Nanobody Substitutions Against the DUF551 Domain-Containing Protein of Pseudomonadaceae

The target is a DUF551 domain-containing protein from Pseudomonadaceae, and the binder is a nanobody; both chains are numbered sequentially from their first residue.

Target sequence: MSEWISVETALPSDEEGTVAVLTKENDVLTAWATYWSGARSDFACWTFPHPDDDDSVVTHWCRLPPLPKA

Starting nanobody sequence: QVQLQESGGGLVQPGGSLRLSCAASGDFLSLKAVGWYRQAPGHQRELVAVKRKNYFDRYTESVKGRFTISRDNARKMVYLQMNSLKPEDTAVYYCNAVRVPDRRPGAEPEDYWGQGTQVTVSS

Here is the predicted structure of the unmutated complex.
């Protein structure tokens, strides 16, 4: 069962890849959490496939189901 | 490509205020995050404040309620308003900006840094 997780509770790990996100405007989009690597090793920002979405404030996220088989 | 130039540092008495400015050149609107870091002699550089386009602002605990980060896209400026300054705020303050040029999961962000501006709080 998928559940929306508040970004204030947790962020997806860098291994989660693309997740579903809920925005402040109640839009559902896909995005991924972008992290610094190495010694800095912290959350940098949310990244969207389309740059027009870059101002969308993410409030919740959830894991996507596995891709369907071909 | 983005270049950052800080200004507004100086000498101030405890309890005073300063406003730091950071002028950006280049593609300002593509910046995913802007922020301020500081480094005191003998210490590592530390986060002071960060403003992200698509996430909430973050402040280091010692400055919450006293410092405010802001971003002016039209003027390509980032500001840090510093109120109720204390001697422990003495440091070189650096403007920081973040891009993510590769839009793929797992891609590494890029940092841009200014040269720094000195803030000295002394009685």
């Amino acid at each position: 069962m998928s559940e929306w997780i508040s970004v204030e509770t947790a962020l997806p790990s860098d291994e989660e890849g693309t997740v579903a996100v809920l925005t402040k405007e109640n839009d559902v989009l896909t995005a991924w959490a972008t992290y610094w690597s190495g010694a800095r090793s912290d959350f940098a920002c949310w990244t969207f496939p389309h740059p027009d979405d870059d101002d969308s404030v993410v409030t919740h996220w959830c894991r996507l189901p596995p891709l369907p088989k071909a | 490509q983005v270049q950052l130039q800080e200004s507004g540092g100086g000498l101030v008495q405890p309890g005073g205020s300063l406003r730091l400015s950071c002028a950006a050149s280049g593609d300002f609107l593509s910046l995913k995050a802007v922020g301020w870091y500081r480094q005191a002699p003998g210490h590592q550089r530390e986060l002071v404040a960060v403003k992200r386009k698509n996430y909430f602002d973050r402040y280091t605990e010692s400055v919450k309620g006293r410092f405010t980060i802001s971003r002016d896209n039209a003027r390509k400026m980032v500001y840090l308003q510093m109120n109720s300054l204390k001697p422990e705020d003495t440091a070189v303050y650096y403007c920081n900006a973040v891009r993510v040029p590769d839009r793929r999961p797992g891609a590494e962000p890029e940092d841009y840094w200014g040269q720094g501006t000195q803030v000295t709080v002394s009685s």

Every structure and every binding outcome described here is computed from modelled complexes of the two chains, not measured.

1. Round 1 makes three substitutions in the nanobody: isoleucine in place of Phe56 (CDR2), isoleucine in place of Pro105 (CDR3) and glycine in place of Pro109 (CDR3). In the parent sequence, Phe56 packs against the target's Glu8, Pro105 against its Trp32, and Pro109 against its Thr34, Tyr35, Trp36 and Ala44. The combination is predicted to diminish binding, and the parent sequence is kept. The model settles on no dependable placement for the new residues, so their contacts cannot be read. Glycine has no side chain with which to cover the target's surface, which may contribute, but the three effects cannot be separated.

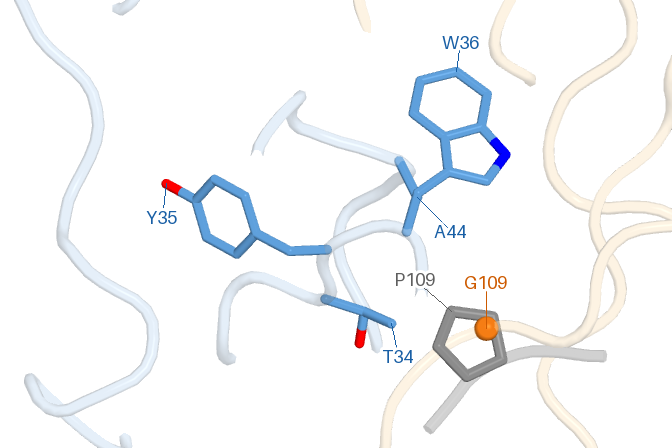
Close-up of glycine in place of Pro109, with the old side chain in gray, the new one in orange and the target's Thr34, Tyr35, Trp36 and Ala44 in blue. Here and below, any dashes link polar atoms that lie close in one sampled model; the text goes by what most predictions agree on, which may be fewer bonds.

2. Round 2 places serine in place of Tyr55 in CDR2. The tyrosine side chain hydrogen-bonds to the backbone of the target's Val7 and lies against Val7, Leu11, Phe43 and Trp46. The substitution is predicted to boost binding, and it is carried forward. Ser55 itself only grazes the target's Phe43, Trp46 and Val57. Elsewhere, the binder's Phe56 now packs against Val57, Arg103 against Thr47 and Glu108 against Trp36. These additions may offset what the smaller side chain gives up, though the contacts at position 55 alone do not explain the gain.

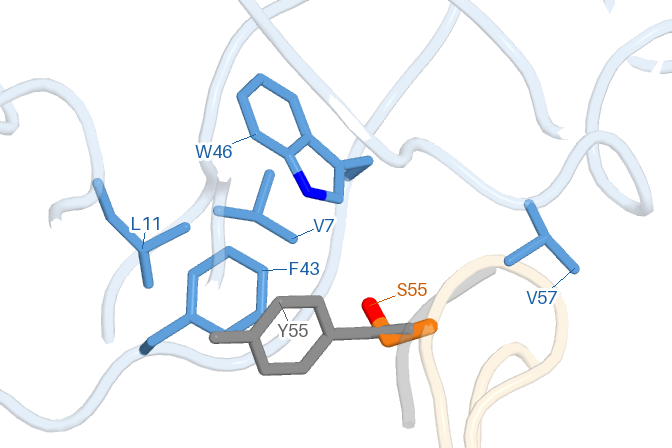
Close-up of serine in place of Tyr55, with the target's Val7, Leu11, Phe43, Trp46 and Val57.

3. Round 3 combines arginine in place of Lys32 (CDR1), alanine in place of Gly106 (CDR3) and leucine in place of Glu110 (CDR3). Lys32 packs against the target's Cys45 and Asp54, Gly106 has no lasting contact, and Glu110 makes only a slight one with Trp36. Computed binding is essentially unchanged, and the parent sequence stays as it was. Arg32 keeps both of the lysine's contacts and adds a hydrogen bond to the target's Thr47, while positions 106 and 110 behave as before. The likely reason is that arginine preserves the positive charge near Asp54.

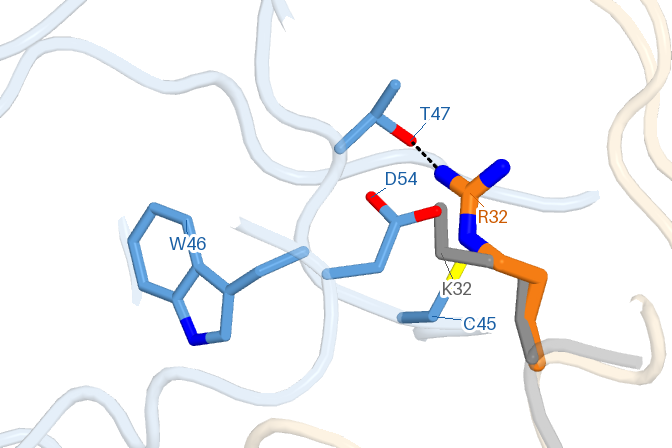
Close-up of arginine in place of Lys32, with the target's Cys45, Trp46, Thr47 and Asp54.

4. In round 4, glycine is introduced in place of Asn54 in CDR2. The asparagine side chain hydrogen-bonds to the backbone of the target's Trp46 and Asp54 and packs against Trp46 and Phe48; its own backbone also pairs with that of Val58. The change is expected to hurt binding, and it is not kept. Gly54 retains only the backbone pairing with Val58, and the binder's Arg103 loses its packing against Thr47. The probable cause is the missing polar side chain, which glycine cannot replace.

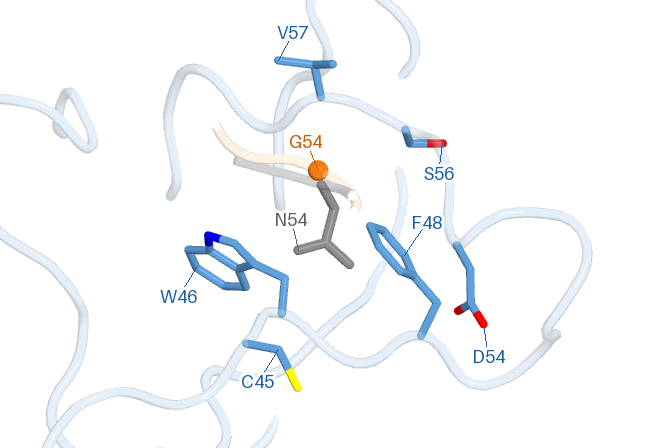
Close-up of glycine in place of Asn54, with the target's Cys45, Trp46, Phe48, Asp54, Ser56 and Val57.

5. Round 5 brings three CDR3 substitutions: asparagine in place of Arg103, valine in place of Pro109 and tyrosine in place of Asp111. Arg103 packs against the target's Thr47 and Pro51, hydrogen-bonds to the backbone of Phe48 and forms a salt bridge with Asp54. Pro109 covers Thr34, Tyr35, Trp36 and Ala44, while Asp111 packs against Trp36 and pairs with Arg40. A large predicted loss follows, and the parent sequence remains. No reliable arrangement emerges for the new residues. Neither asparagine nor tyrosine carries the charge needed for the two salt bridges, a plausible factor, though valine's share is unknown.

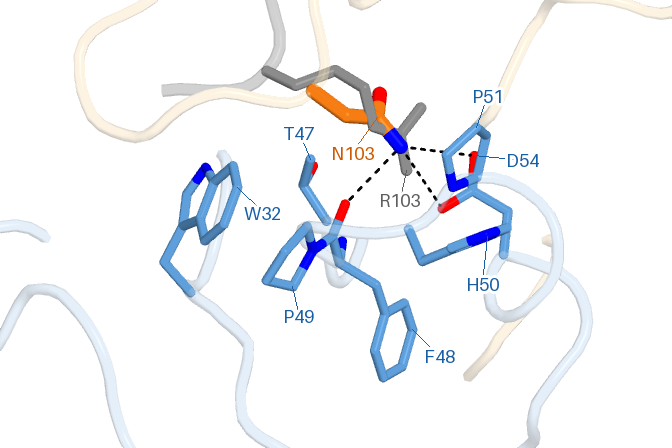
Close-up of asparagine in place of Arg103, with the target's Trp32, Thr47, Phe48, Pro49, His50, Pro51 and Asp54.

6. Round 6 tests tyrosine in place of Arg52 in CDR2. The arginine side chain hydrogen-bonds to the backbone of the target's Phe43 and Ala44 and packs against Phe43. Computed binding goes up, and Tyr52 joins the parent sequence. The new residue packs against both Phe43 and Ala44. Among its neighbours, Lys53 gains a salt bridge with Asp55, Ser55 packs against Phe43 and Val100 against Cys45; Lys53 loses its packing on Asp54, Arg103 on Thr47 and Glu108 on Trp36. An aromatic side chain probably suits this largely nonpolar patch better than a charged one.

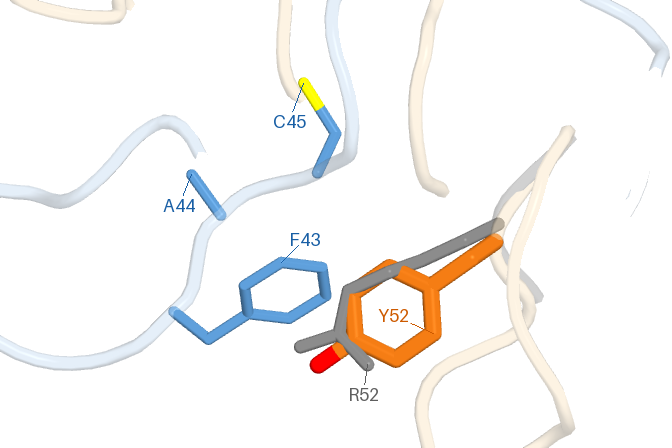
Close-up of tyrosine in place of Arg52, with the target's Phe43, Ala44 and Cys45.

7. Round 7 returns to glycine in place of Asn54, now beside Tyr52. Asn54 still hydrogen-bonds through its side chain to the backbone of the target's Trp46 and Asp54, packs against Trp46 and Phe48, and pairs backbone to backbone with Val58. The substitution is computed to be strongly unfavorable, and the parent sequence is unchanged. This time the model gives no trustworthy position for Gly54. As in round 4, the loss of the polar side chain is the likely reason.

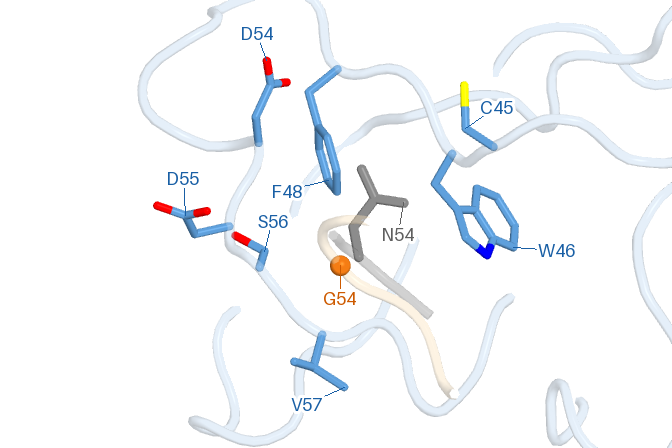
Close-up of glycine in place of Asn54 in the parent carrying Tyr52, with the target's Cys45, Trp46, Phe48, Asp54, Asp55, Ser56 and Val57.

8. In round 8, the sole substitution is tyrosine in place of Pro109. The proline sits in CDR3 against the target's Thr34, Tyr35, Trp36 and Ala44. Binding is predicted to fall heavily, so Pro109 stays. The new tyrosine cannot be placed with confidence, and the contacts therefore offer no direct explanation. One possibility is that the much larger side chain does not fit where the compact proline does.

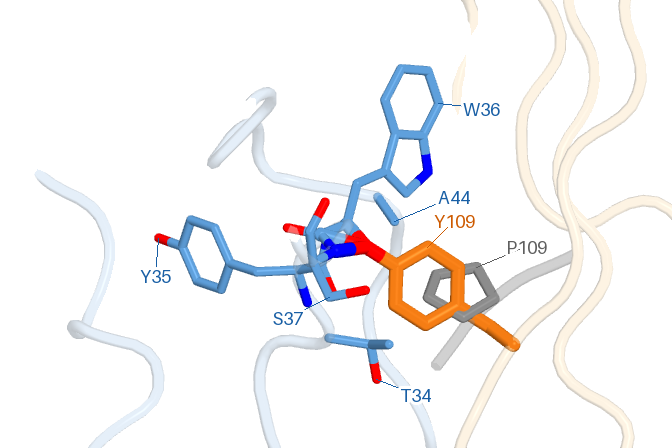
Close-up of tyrosine in place of Pro109, with the target's Thr34, Tyr35, Trp36, Ser37 and Ala44.

9. Round 9 joins threonine in place of Asn54 with phenylalanine in place of Arg104 and leucine in place of Asp111. Asn54 makes the side-chain and backbone contacts described in round 7; Arg104 uses its backbone to hydrogen-bond to the target's Trp32; Asp111 packs against Trp36 and forms a salt bridge with Arg40. Together the changes are expected to hurt binding badly, and none is adopted. Their new contacts cannot be resolved. Leucine has no charge to pair with Arg40, which may matter, but the loss cannot be assigned to one position.

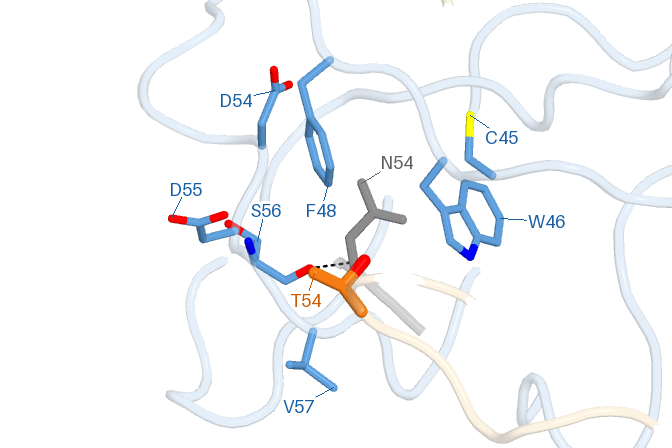
Close-up of threonine in place of Asn54, with the target's Cys45, Trp46, Phe48, Asp54, Asp55, Ser56 and Val57.

10. Round 10 puts tyrosine in place of Arg103 in CDR3. The arginine side chain hydrogen-bonds to the backbone of the target's Phe48, packs against Pro51 and forms a salt bridge with Asp54. The result is a large predicted loss, and Arg103 is retained. Tyr103 packs against Thr47, Pro51 and Asp54 and hydrogen-bonds to Asp54, but Ser55 loses Phe43, and Val100 loses Thr34 and Cys45. A neutral tyrosine cannot supply the positive charge that pairs with Asp54, a likely part of the cost.

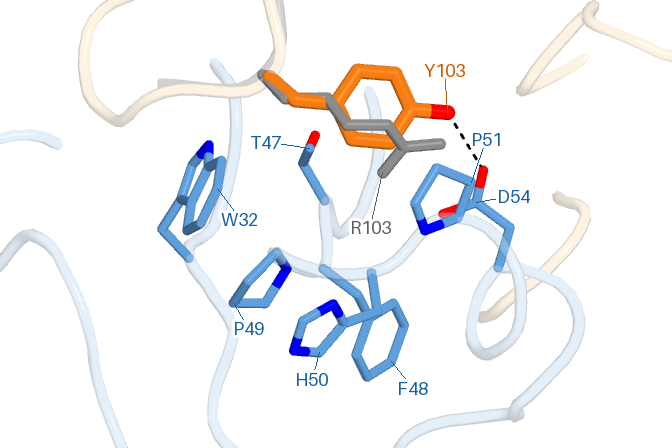
Close-up of tyrosine in place of Arg103, with the target's Trp32, Thr47, Phe48, Pro49, His50, Pro51 and Asp54.

11. Round 11 combines glutamine in place of Lys32, tyrosine in place of Ser55 and glutamate in place of Arg99 (CDR3). Lys32 packs against the target's Cys45 and Asp54 and forms a salt bridge with Asp54; Ser55 packs against Phe43; Arg99 has no lasting contact. The set is computed to be favorable, and all three substitutions enter the parent sequence. Gln32 keeps the packing and hydrogen-bonds to Asp54, Tyr55 packs against Val7, Leu11, Phe43 and Trp46, and Glu99 remains without a contact. Lys53 exchanges its salt bridge with Asp55 for packing on Asp54 and Asp55, and Arg103 packs against Thr47, while Phe56 loses Val57 and Val100 loses Thr34. The broader aromatic cover from Tyr55 may help, but no single change can be credited.

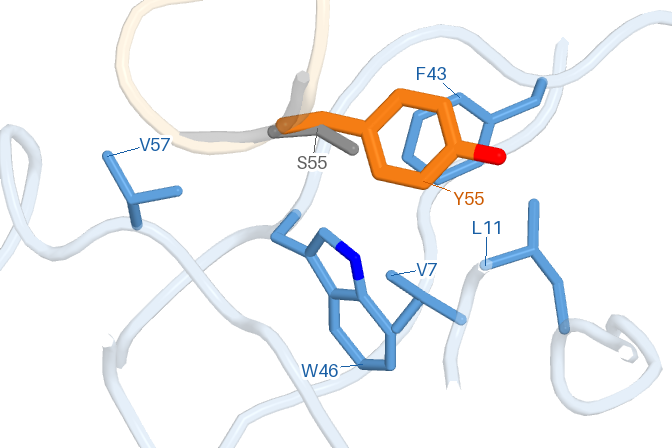
Close-up of tyrosine in place of Ser55, with the target's Val7, Leu11, Phe43, Trp46 and Val57.

12. Round 12 introduces serine in place of Tyr55, lysine in place of Arg103 and valine in place of Pro109. Tyr55 covers the target's Val7, Leu11, Phe43 and Trp46. Arg103 packs against Thr47 and Pro51, hydrogen-bonds to the backbone of Phe48 and pairs with Asp54, while Pro109 covers Thr34, Tyr35, Trp36 and Ala44. Computed binding goes down sharply, and the parent sequence stands. Ser55 makes only faint contacts, Lys103 keeps Thr47 and the salt bridge but not Phe48 or Pro51, and Val109 reaches only Trp36 and Ala44. Reduced nonpolar cover is a reasonable explanation, shared among the three in unknown proportions.

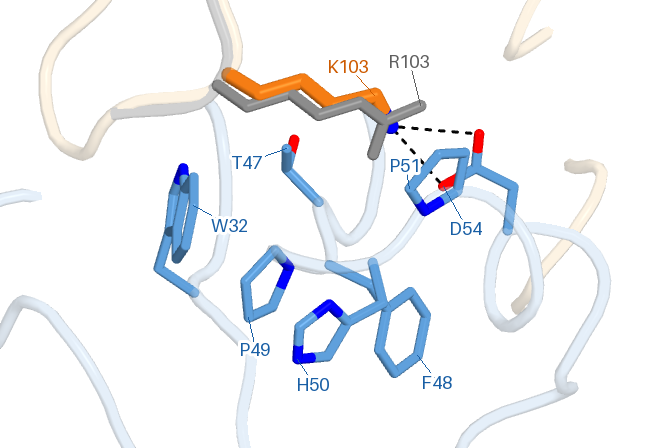
Close-up of lysine in place of Arg103, with the target's Trp32, Thr47, Phe48, Pro49, His50, Pro51 and Asp54.

13. Round 13 changes Arg58 (CDR2) to asparagine, Glu108 (CDR3) to isoleucine and Pro109 to threonine. Arg58 forms a salt bridge with the target's Asp42, the Glu108 side chain hydrogen-bonds to both the backbone and side chain of Ser37, and Pro109 covers Thr34, Tyr35, Trp36 and Ala44. The trio is predicted to diminish binding greatly, and it is set aside. Asn58 finds no lasting partner and Ile108 merely packs against Ser37, while Thr109 hydrogen-bonds to Ser37 instead of covering the proline's four neighbours. Losing the charge pair with Asp42 may contribute, but the changes are not isolated.

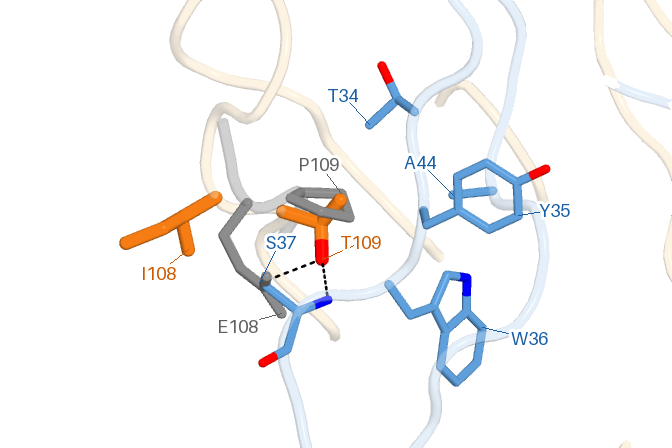
Close-up of threonine in place of Pro109 and isoleucine in place of Glu108, with the target's Thr34, Tyr35, Trp36, Ser37 and Ala44.

14. Round 14 has leucine in place of Pro105 in CDR3, where the proline packs against the target's Trp32. The exchange is computed to be unfavorable, and Pro105 is kept. Leu105 has no lasting contact. Arg104 gains a side-chain hydrogen bond to the backbone of Phe48, packing on Pro51 and a salt bridge with Asp54, yet Gln32 loses its contacts with Asp54, and Arg58 its salt bridge with Asp42. Nonpolar character alone evidently does not preserve the contact with Trp32; why is not clear from the contacts.

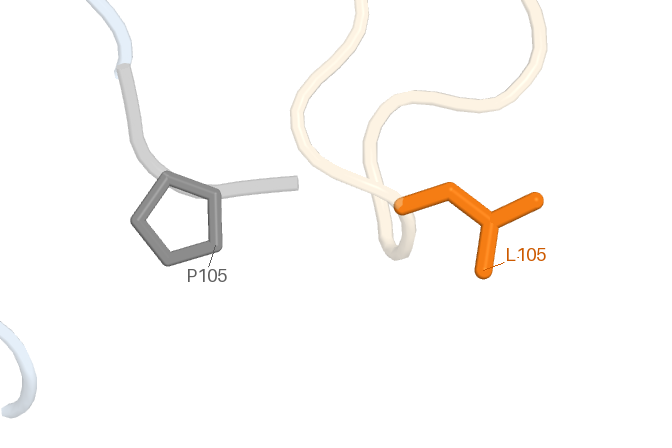
Close-up of leucine in place of Pro105, with the old binder laid onto the new pose and no target residue close enough to be drawn.

15. Round 15 tries methionine in place of Pro105, which again starts from packing against the target's Trp32. This, too, brings a predicted loss, and the parent sequence is unaltered. Met105 makes no lasting contact. Arg103 now packs against Cys45, and Arg104 packs against Trp32 and hydrogen-bonds through its side chain to the backbone of Phe48, but Gln32 loses its contacts with Asp54 and Lys53 its packing there. A plausible inference is that the gains around position 105 do not repay these losses.

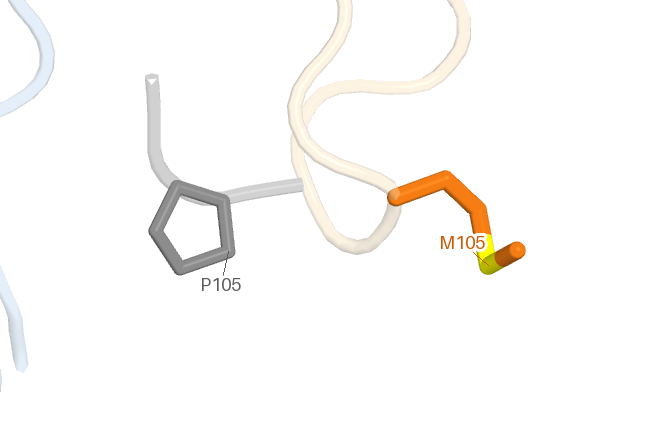
Close-up of methionine in place of Pro105, with the old binder laid onto the new pose and no target residue close enough to be drawn.

16. Round 16 repeats tyrosine in place of Arg103, this time with Gln32, Tyr55 and Glu99 present. Arg103 packs against the target's Thr47 and Pro51, hydrogen-bonds to the backbone of Phe48 and forms a salt bridge with Asp54. The substitution is expected to hurt binding, and it is not carried forward. Tyr103 packs against Thr47, Pro51 and Asp54 and hydrogen-bonds to Asp54; Arg104 gains a backbone hydrogen bond to Trp32, and Lys53 loses its packing on Asp55. The missing positive charge is again the likely reason.

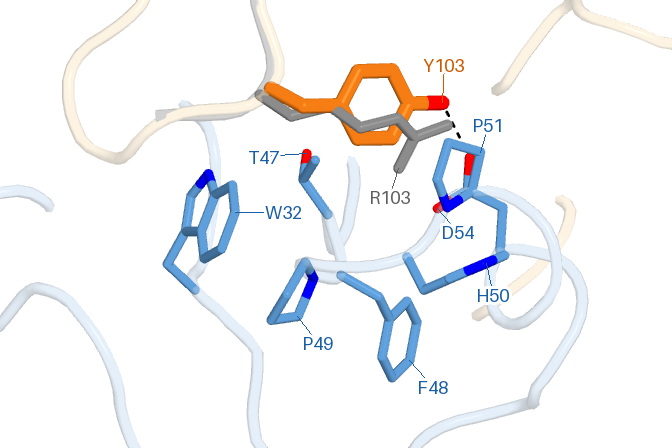
Close-up of tyrosine in place of Arg103 in the parent carrying Gln32, Tyr55 and Glu99, with the target's Trp32, Thr47, Phe48, Pro49, His50, Pro51 and Asp54.

17. Round 17 substitutes valine in place of Tyr55, whose ring lies against the target's Val7, Leu11, Phe43 and Trp46. Computed binding goes down, and Tyr55 remains in the parent sequence. Val55 still packs against Val7, Phe43 and Trp46 but no longer reaches Leu11, and Lys53 loses its packing on Asp55. Valine is nonpolar but smaller and not aromatic, so it probably covers this patch less fully.

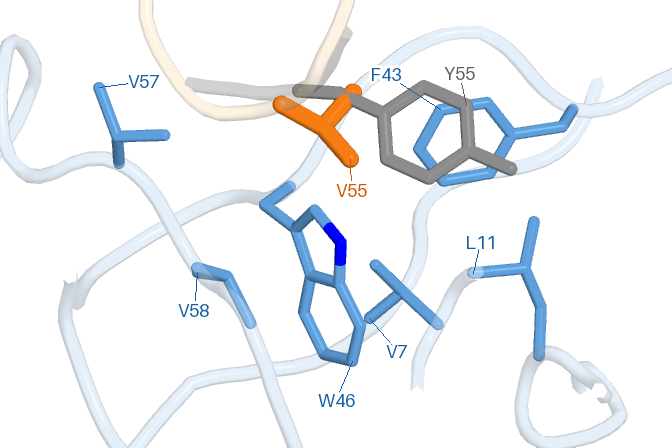
Close-up of valine in place of Tyr55, with the target's Val7, Leu11, Phe43, Trp46, Val57 and Val58.

18. Round 18 places glutamine in place of Gly106 in CDR3, a position with no lasting target contact. The predicted effect is neutral, and the parent sequence is not replaced. The Gln106 side chain hydrogen-bonds to the backbone of the target's Asp14 and packs against that residue, and Arg104 gains a backbone hydrogen bond to Trp32. The added contacts evidently bring no computed advantage, perhaps because they lie on a polar, exposed stretch.

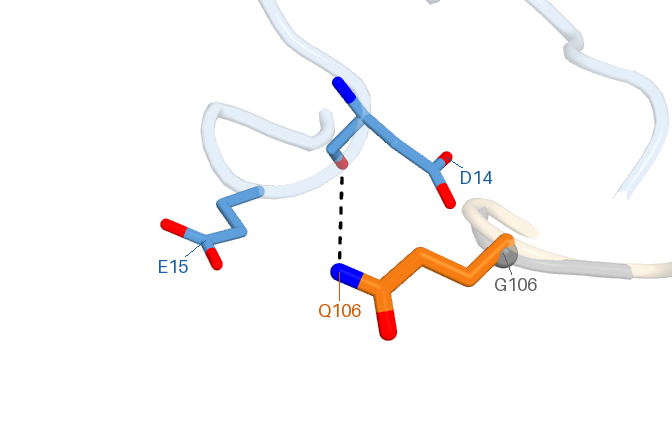
Close-up of glutamine in place of Gly106, with the target's Asp14 and Glu15.

The best design overall is the parent sequence established in round 11. It differs from the start by Gln32, Tyr52 and Glu99, with Tyr55 restored, and its predicted gain over the start is large.

Final nanobody sequence: QVQLQESGGGLVQPGGSLRLSCAASGDFLSLQAVGWYRQAPGHQRELVAVKYKNYFDRYTESVKGRFTISRDNARKMVYLQMNSLKPEDTAVYYCNAVEVPDRRPGAEPEDYWGQGTQVTVSS

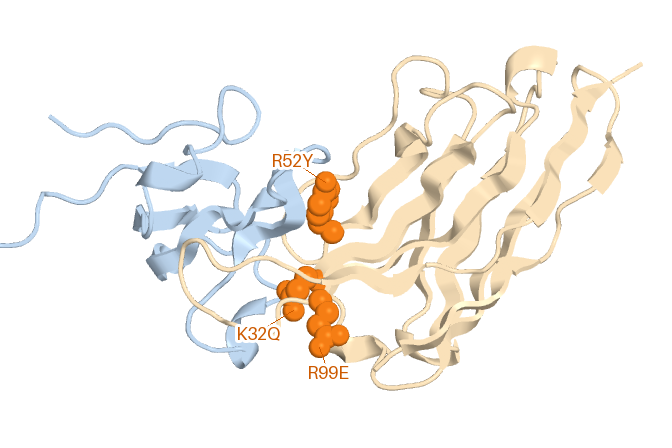
The whole final complex, with the target in pale blue, the binder in pale orange and the side chains that differ from the start as orange spheres.

What this target wants from a binder, as far as the predictions go, is close nonpolar cover combined with well-placed polar and charged groups. In CDR2, they favor an aromatic residue at position 52, against the target's Phe43 and Ala44. Position 55 depends on its surroundings: serine is favored over tyrosine beside Arg52, whereas beside Tyr52 and Gln32 tyrosine is favored over valine. Asparagine at position 54 should stay, since glycine fails in both parents tested.

In CDR3, the predictions favor arginine at position 103, facing Asp54; tyrosine loses there twice, even with a hydrogen bond to Asp54. Proline is favored at position 105 over leucine and methionine, and at position 109 over tyrosine; glycine, valine and threonine at 109 appear only in losing combinations. The salt bridges of Arg58 with Asp42 and Asp111 with Arg40, and the hydrogen bonds of Glu108 to Ser37, seem worth keeping, although their loss was never tested alone.

Position 32 accepts a long polar or positively charged side chain near Asp54, though the changes there always came with others. Position 106 tolerates change with little predicted benefit. Best avoided, then, are stripping the polar side chain from position 54, removing the positive charge at 103, and replacing the prolines that lie against the target's tryptophans.